# Fitting an antibody to the helical face of a carrier domain

An aspartate near the end of a helix sits at the heart of this site, where both chains of the starting antibody reach for it. It belongs to a carrier domain-containing protein from Betaproteobacteria, and the binder is an Fv made of VH and VL. The structures are models, and every change in binding described here is computed rather than measured.

Target sequence: MNNNLDLELIKAYLDQHFDNPPKNLTLESKLDEIGLDSLAQLELLMELEDKYNFRMPEDFPKPETVADLLALVEQYKPAAVNA

Starting design: VH: QVQLVQSGAEVKKPGSSVKVSCKASGYTFTIFNIHWVRQAPGQGLEWIGYIDPEYGNTEYNQKFKDKATITADESTNTAYMELSSLRSEDTAVYYCARLIAPQAYWGQGTLVTVSS VL: DIQMTQSPSTLSASVGDRVTITCSASSSVHIVHWYQQKPGKAPKLLIYTTSKLQSGVPARFSGSGSGTEFTLTISSLQPDDFATYYCHQRSNGLRTFGQGTKVEVK

A model of the two together, with the target as the first chain:
Amino acid sequence: MNNNLDLELIKAYLDQHFDNPPKNLTLESKLDEIGLDSLAQLELLMELEDKYNFRMPEDFPKPETVADLLALVEQYKPAAVNA
Amino acid sequence: QVQLVQSGAEVKKPGSSVKVSCKASGYTFTIFNIHWVRQAPGQGLEWIGYIDPEYGNTEYNQKFKDKATITADESTNTAYMELSSLRSEDTAVYYCARLIAPQAYWGQGTLVTVSS
Amino acid sequence: DIQMTQSPSTLSASVGDRVTITCSASSSVHIVHWYQQKPGKAPKLLIYTTSKLQSGVPARFSGSGSGTEFTLTISSLQPDDFATYYCHQRSNGLRTFGQGTKVEVK
């Protein structure tokens, strides 16, 4: 598990999407409160899929927080990436 | 500022190989994948593949799976693409890129010319 | 593999014209990005996530679409807009560019 690197990726993504990104991104941050609409959330998920070389099933549960998103990624990414 | 700086142009004979480098700066190298894209003269863009510099895993366009090998060196913040068994149709400009919307950063391109 | 087919391949237009470029996917995709490329230069991201304009891109550019059909529109063509345009998708983990649409002076 590498929460710091995953948060850094999410921060970099948000910096690219916003002129004034959230100052204190945490695992408890809610995705809709940090300004991500549903297409931006899908784009972020696709960046994480590429990073960890996995693909989400069509019917995955919609994450609410950064922690939920990362837990979802952890569930589906290959075990070798987690070592 | 984010920069991707590629190695210089190469002239190669058919049957040989070439290794193009892409040095990244201005960000933490391991957090984003590096993609390779080619453009043959007068042609469109073709995606070759990417590497995750942190874990070394790669994905390839099937067309290039037996042609290209993508690697990365974390100690030098440099990605590489090696093209093997070069043929004249491999003549192209090869780009490395960070293809993360909304910002896509591209290297300046490396012309590889394959001629007898 | 998802194939992206652009139409037209070449478009002759005059300053002030409305230009529409289409991109058709061989199967449904979630998002398309549009790139602009001028000769001798690397491609430049123009529109991301189907309809969002990149910073610094003039408002005359717009994007729309869903499923298998996506469009890039230039409402009033300017001299700086003569270039080649590419759509790009990533929905299956693989990246696919359309073959390009060259917009040239009539």
């Amino acid at each position: 598990m590498n929460n710091n690197l995953d948060l850094e990726l999410i921060k970099a993504y948000l910096d690219q999407h916003f002129d004034n990104p959230p100052k204190n991104l945490t695992l408890e941050s809610k995705l809709d409160e940090i300004g991500l609409d549903s297409l931006a959330q899908l784009e972020l998920l696709m960046e994480l899929e590429d990073k960890y070389n996995f693909r989400m099933p069509e019917d995955f549960p919609k994450p609410e927080t950064v922690a939920d998103l990362l837990a979802l990624v952890e569930q589906y990414k290959p075990a070798a990436v987690n070592a | 500022q984010v920069q991707l700086v590629q190695s210089g142009a190469e002239v190669k004979k058919p049957g040989s190989s070439v290794k193009v480098s892409c040095k990244a700066s201005g960000y933490t190298f391991t957090i984003f994948n590096i993609h390779w894209v080619r453009q043959a003269p007068g042609q469109g863009l073709e995606w070759i593949g990417y590497i995750d510099p942190e874990y070394g895993n790669t994905e390839y366009n099937q067309k290039f799976k037996d042609k290209a090998t993508i690697t990365a060196d974390e100690s030098t913040n440099t990605a590489y693409m090696e093209l093997s068994s070069l043929r004249s149709e491999d003549t192209a400009v090869y780009y490395c890129a960070r293809l993360i919307a909304p910002q896509a950063y591209w290297g300046q391109g490396t012309l590889v010319t394959v001629s007898s | 593999d998802i194939q992206m087919t652009q139409s037209p391949s070449t478009l002759s237009a005059s300053v002030g014209d409305r230009v529409t470029i289409t991109c058709s996917a061989s199967s449904s995709v979630h998002i398309v990005h549009w790139y602009q490329q001028k000769p001798g230069k690397a491609p430049k991201l123009l529109i991301y996530t189907t309809s969002k304009l990149q910073s610094g891109v003039p408002a005359r550019f717009s994007g729309s679409g869903s499923g298998t059909e996506f469009t890039l529109t230039i409402s009033s063509l300017q001299p700086d807009d003569f270039a080649t345009y590419y759509c790009h998708q990533r929905s299956n983990g693989l990246r696919t560019f359309g073959q390009g649409t060259k917009v040239e002076v009539k």

Numbering runs sequentially along each chain. Binder residues carry a VH or VL prefix, and all others belong to the target.

The aspartate is D50, which shares an acidic helix with E43 and E47. At the start, VL R90 and VL R95 form salt bridges with it, while VH N33 and VH Y50 hydrogen bond to its backbone. Elsewhere, CDR-H1 lies against L5, E8 and A12, and CDR-H2 meets K51, Y52 and N53. Each candidate is made from the current lead, initially this design, and compared with it.

## 1. VH N33->Y + VL G93->D

The predicted effect of this pair on binding is negative. In the lead, VH N33 in CDR-H1 bonds to the D50 backbone, and the backbone of VL G93 in CDR-L3 bonds to R55. The candidate has no reliable pose, so its contacts are unknown. Tyrosine may be too bulky here, and aspartate brings negative charge toward an already acidic helix.

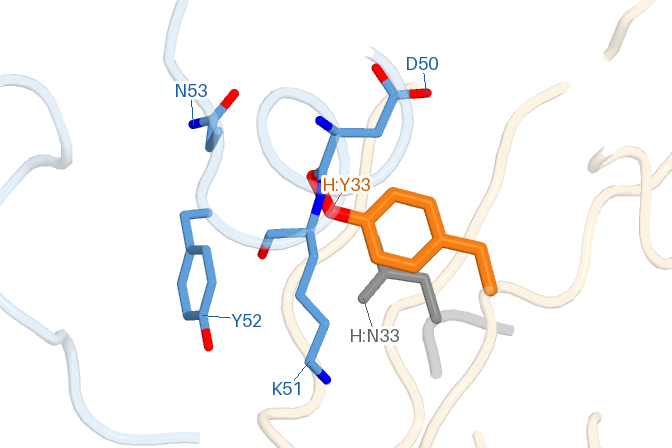
VH N33->Y beside D50, K51 and N53, with the old side chain in gray, the new one in orange and target residues in blue. Dashes in these pictures mark polar contacts in a single prediction; the discussion ignores those that don't recur across predictions.

## 2. VH Y55->N + VH E59->D

After these CDR-H2 substitutions, the predicted affinity is lower. VH Y55 rests against Y52 and V81, and VH E59 hydrogen bonds to N53. Both replacements are smaller and might fall short of those partners, though the model is too uncertain to show it.

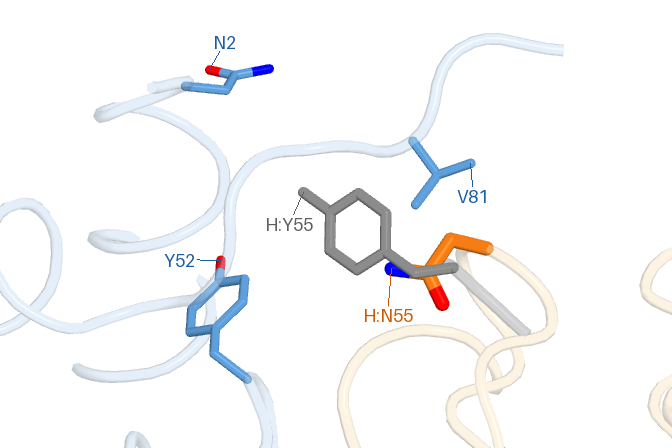
VH Y55->N with Y52 and V81.

## 3. VH N33->R + VL N92->T

Modelled binding deteriorates with this pair, and no convincing complex emerges. Arginine looks like a natural partner for D50, but the bond from VH N33 goes to the backbone, where reach may matter more than charge. VL N92 only grazes R55 in the lead, though its replacement could also contribute.

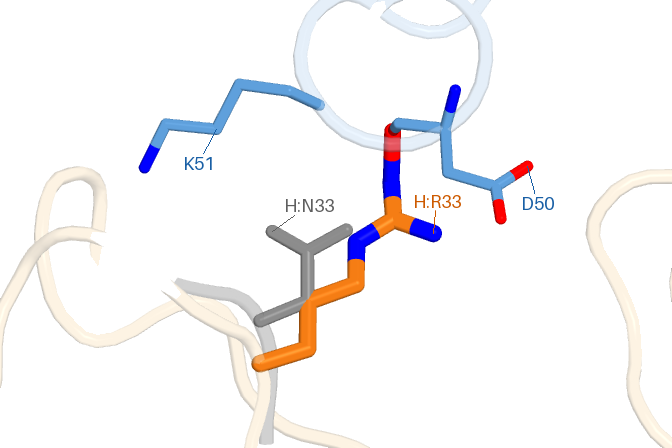
VH N33->R beside D50 and K51.

## 4. VH I31->E + VH Y50->H

The computed effect on binding is negative. VH I31 lies against L5 and E8, so a glutamate there would face a hydrocarbon side chain and a like charge. Histidine is shorter than VH Y50 and may miss the D50 backbone. Without a trustworthy pose, both explanations remain inferences.

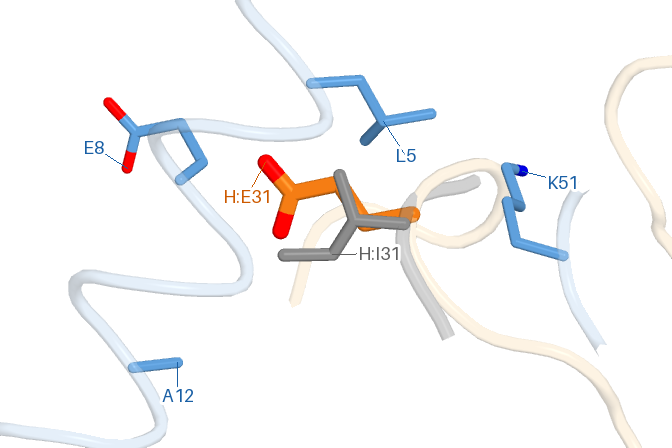
VH I31->E with L5, E8 and A12.

## 5. VH I31->S + VL R95->G

With these substitutions, the expected affinity is lower. Serine offers little of the surface that VH I31 sets against L5 and E8, and glycine cannot replace the salt bridge from VL R95 to D50. The candidate's placement is uncertain, and either loss could matter.

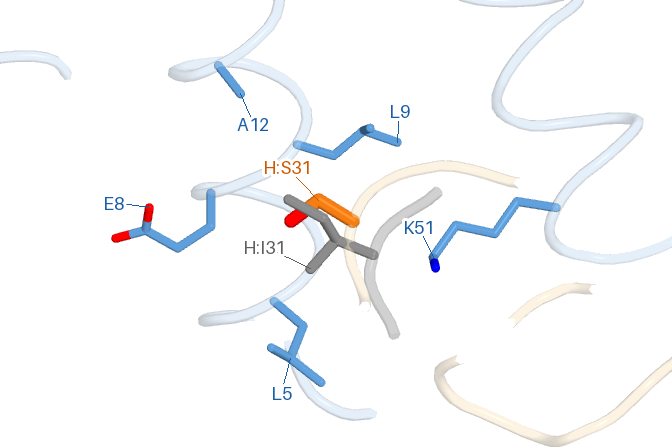
VH I31->S with L5, E8 and L9.

## 6. VH T30->Q + VL H33->N

Predicted binding deteriorates after this pair. VH T30 bonds to K51 through its backbone, which glutamine could in principle also do, and VL H33 in CDR-L1 merely brushes E43. There is no dependable new pose, and the old contacts do not explain the result. The starting design remains the current lead.

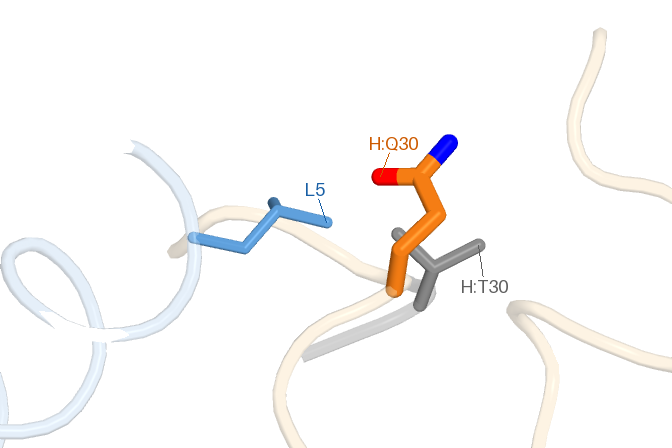
VH T30->Q next to L5.

## 7. VH I100->L + VL G93->R

The predicted effect on binding is positive, and this candidate becomes the current lead. In CDR-H3, VH I100 packs against E47 alone, whereas leucine also reaches Y13, H17 and E43. VL G93 offers just a backbone bond to R55. Arginine lies along N53, F54 and R55, hydrogen bonding to the N53 side chain and the backbones of N53 and F54. Those contacts plausibly offset the positive charge it brings near R55.

The whole pose shifts too. VH T28 gains bonds to Q16, VH I31 moves from L5 and E8 toward A12, and VH P102 leaves Q16. Neither substitution can take the credit alone.

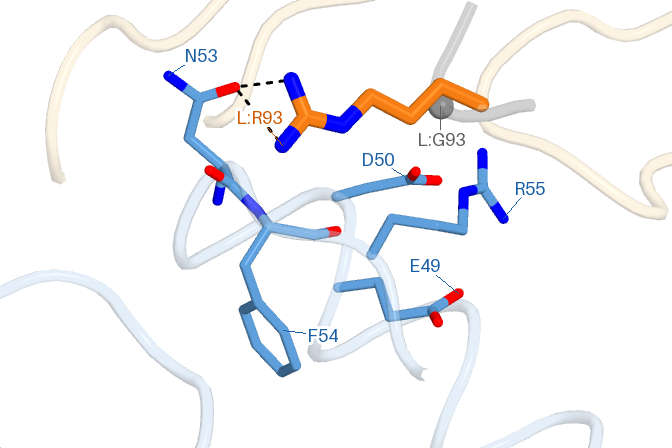
VL G93->R with N53, F54 and R55.

## 8. VH I31->T + VH L100->I

After this pair, the modelled affinity is much lower, and the pose becomes unreliable. Threonine puts a hydroxyl where VH I31 now meets L9 and A12. Restoring isoleucine, which branches closer to the backbone, may cost the broad contact of VH L100 with Y13, H17, E43 and E47. Their separate effects are unknown.

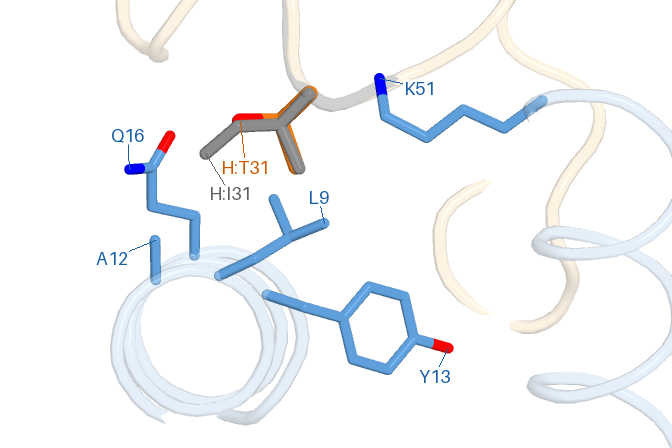
VH I31->T, with the variant laid onto the earlier design's pose, near L9 and A12.

## 9. VH N33->D + VH N57->T

Computed binding deteriorates sharply, with no credible pose. In the current lead, the VH N33 backbone bonds to E47, while VH N57 in CDR-H2 bonds to the K51 backbone and rests on N53. Aspartate keeps the shape of asparagine but would put negative charge near E47 and D50, and threonine may lack the reach of VH N57. Every replacement of VH N33 so far accompanies a predicted loss, though always alongside another substitution.

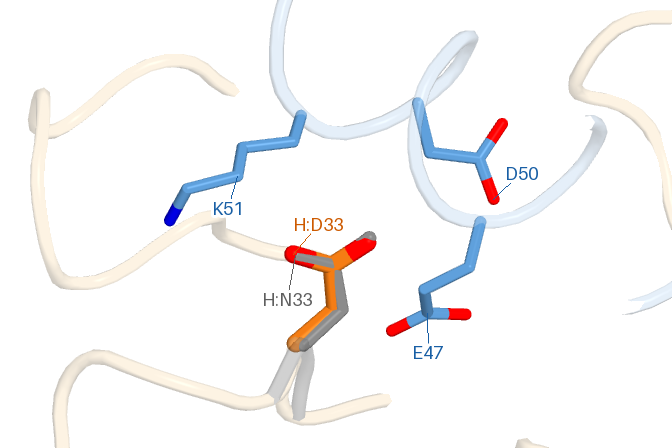
VH N33->D, with the variant laid onto the earlier design's pose, near E47, D50 and K51.

## 10. VH I31->L + VH Y55->F

The expected effect on binding is positive, and both substitutions are carried forward. Leucine at VH 31 keeps L9 and trades A12 for E8. VH Y55 bonds to the N3 backbone and contacts N3, K51 and Y52, whereas phenylalanine gives up that bond and settles against Y52 and V81. A fully nonpolar ring may suit those neighbors, but the gain belongs to the pair.

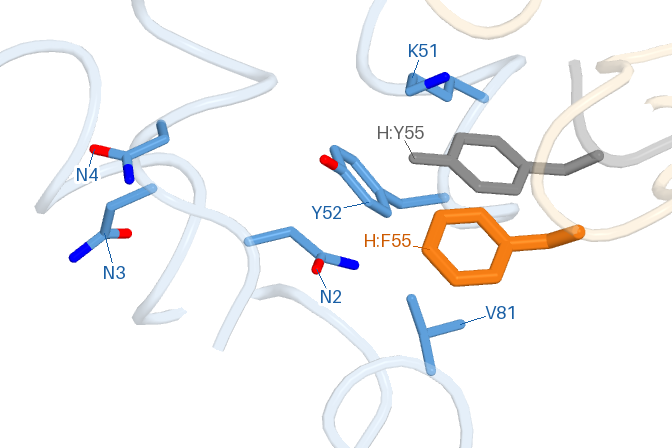
VH Y55->F with N3, K51, Y52 and V81.

## 11. VH D52->S + VH Q103->L

After these substitutions, the predicted affinity is higher, making this the current lead. VH D52 forms a salt bridge with K51, while serine stays against that lysine and bonds to its backbone instead. In CDR-H3, leucine exchanges the hydrogen bond from VH Q103 to H17 for packing against A12, Y13 and Q16.

Nearby, VH N33 adds bonds to E47 and VH T28 bonds to E8, while VH T30 and VH N57 lose their bonds with K51. Covering more of the helix with a nonpolar side chain may help, as may removing an acid from this acidic neighborhood.

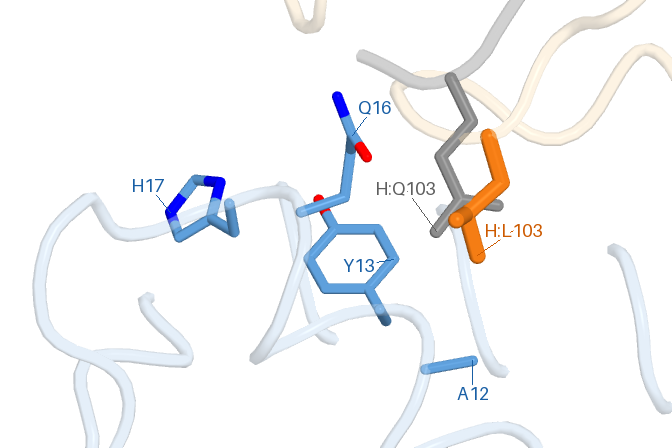
VH Q103->L with A12, Y13, Q16 and H17.

## 12. VH T30->S + VL H30->L

Modelled binding remains comparable, so the lead stands. At VH 30, serine skims L5 and K51 just as threonine does. At VL 30 in CDR-L1, leucine takes over the histidine's contact with L42. VH N57 regains its bond to the K51 backbone, with no evident net benefit.

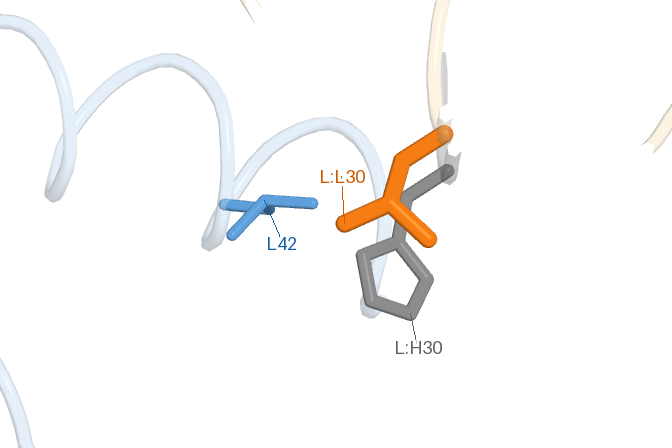
VL H30->L against L42.

## 13. VL H30->L + VL R95->H

The computed effect on binding is neutral, and neither substitution is kept. Leucine again rests on L42. VL R95, now paired with E47, gives way to a histidine that hardly reaches D50, and VL R93 loses its bond to the F54 backbone. The VL R95 salt bridge thus seems dispensable in this lead, perhaps because VH N33 also engages E47.

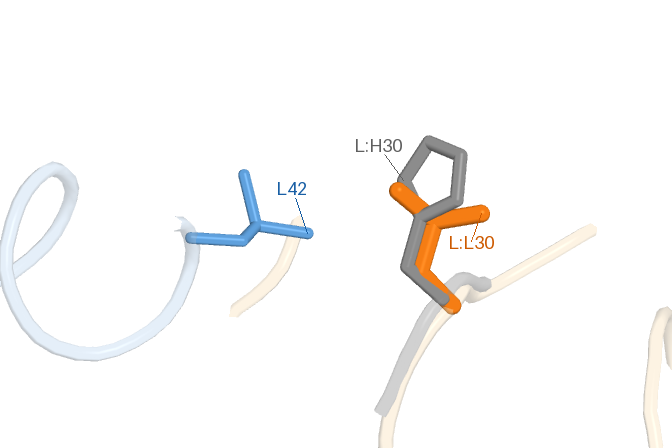
VL H30->L with L42.

## 14. VH L100->H + VL Q54->T

With this pair, the predicted affinity is much lower. VH L100 spans L9, E43 and E47, but histidine contacts only E47, hydrogen bonding to it. VH N33 loses its own bonds to E47, although VL R90 gains some packing there. In CDR-L2, VL Q54 scarcely meets Q16, and threonine makes no lasting contact. VH 100 is therefore the likelier culprit, its new bond apparently a poor exchange for broad packing and the VH N33 network.

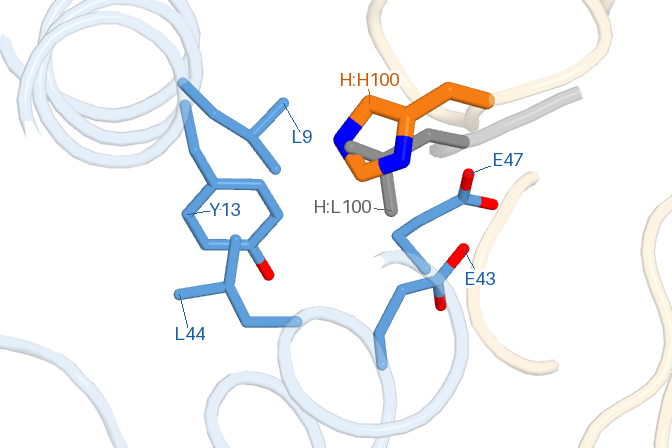
VH L100->H with L9, E43 and E47.

## 15. VH L31->V + VH F55->E

Expected binding remains comparable, and the lead is unchanged. Valine preserves the contacts of VH L31 with L5, E8 and L9. Glutamate keeps those of VH F55 with K51 and Y52 but loses V81. VH N57 switches from the D50 backbone to that of K51, and VL R93 loses its bond to F54. An aromatic ring at VH 55 appears optional, perhaps because glutamate is long enough to lie against K51 and Y52.

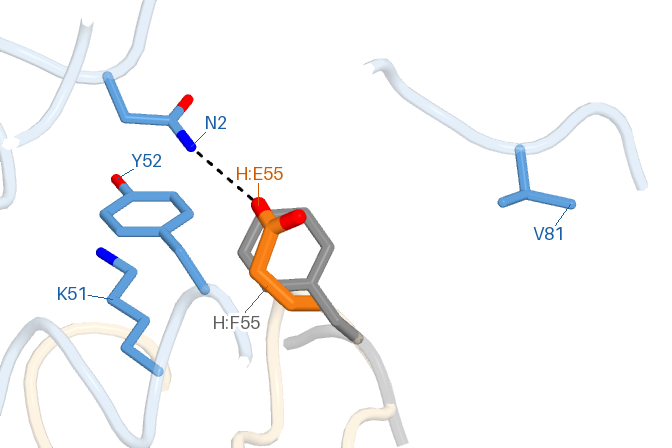
VH F55->E with K51, Y52 and V81.

## What this target wants

The best design is candidate 11, which combines VH I31->L + VH D52->S + VH Y55->F + VH I100->L + VH Q103->L + VL G93->R. It is predicted to bind far better than the start, with moderate confidence in the modelled interface.

Final design: VH: QVQLVQSGAEVKKPGSSVKVSCKASGYTFTLFNIHWVRQAPGQGLEWIGYISPEFGNTEYNQKFKDKATITADESTNTAYMELSSLRSEDTAVYYCARLLAPLAYWGQGTLVTVSS VL: DIQMTQSPSTLSASVGDRVTITCSASSSVHIVHWYQQKPGKAPKLLIYTTSKLQSGVPARFSGSGSGTEFTLTISSLQPDDFATYYCHQRSNRLRTFGQGTKVEVK

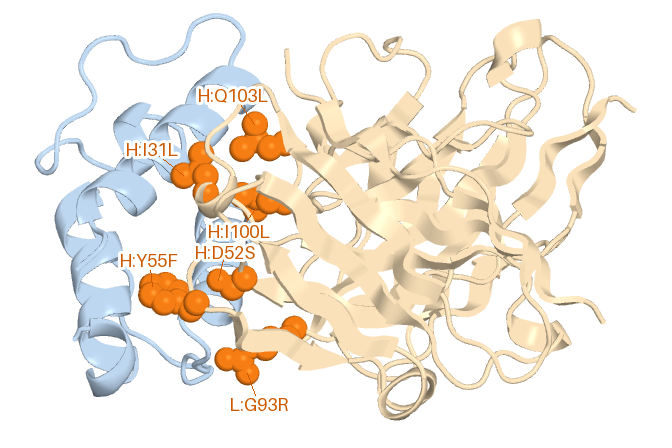
The whole final complex, with the target in pale blue, the binder in pale orange and side chains that differ from the start as orange spheres.

Although substitutions were only tested in pairs, the predictions favor nonpolar side chains against the helices. That means leucine or valine at VH 31 for L5, E8 and L9, leucine at VH 100 for L9, E43 and E47, and leucine at VH 103 for A12, Y13 and Q16.

Around the acidic helix, they favor asparagine at VH 33 for E47, tyrosine at VH 50 for the D50 backbone and serine at VH 52 for K51. Arginines at VL 90 and VL 93 pair with D50 in the final model, the latter also bonding to N53 and the F54 backbone. VL 30 and VL 95 leave some freedom, as does VH 55, provided its side chain reaches Y52.

The predictions argue against polar residues at VH 31, bulky or charged ones at VH 33, and trading the broad packing of VH L100 for a polar contact.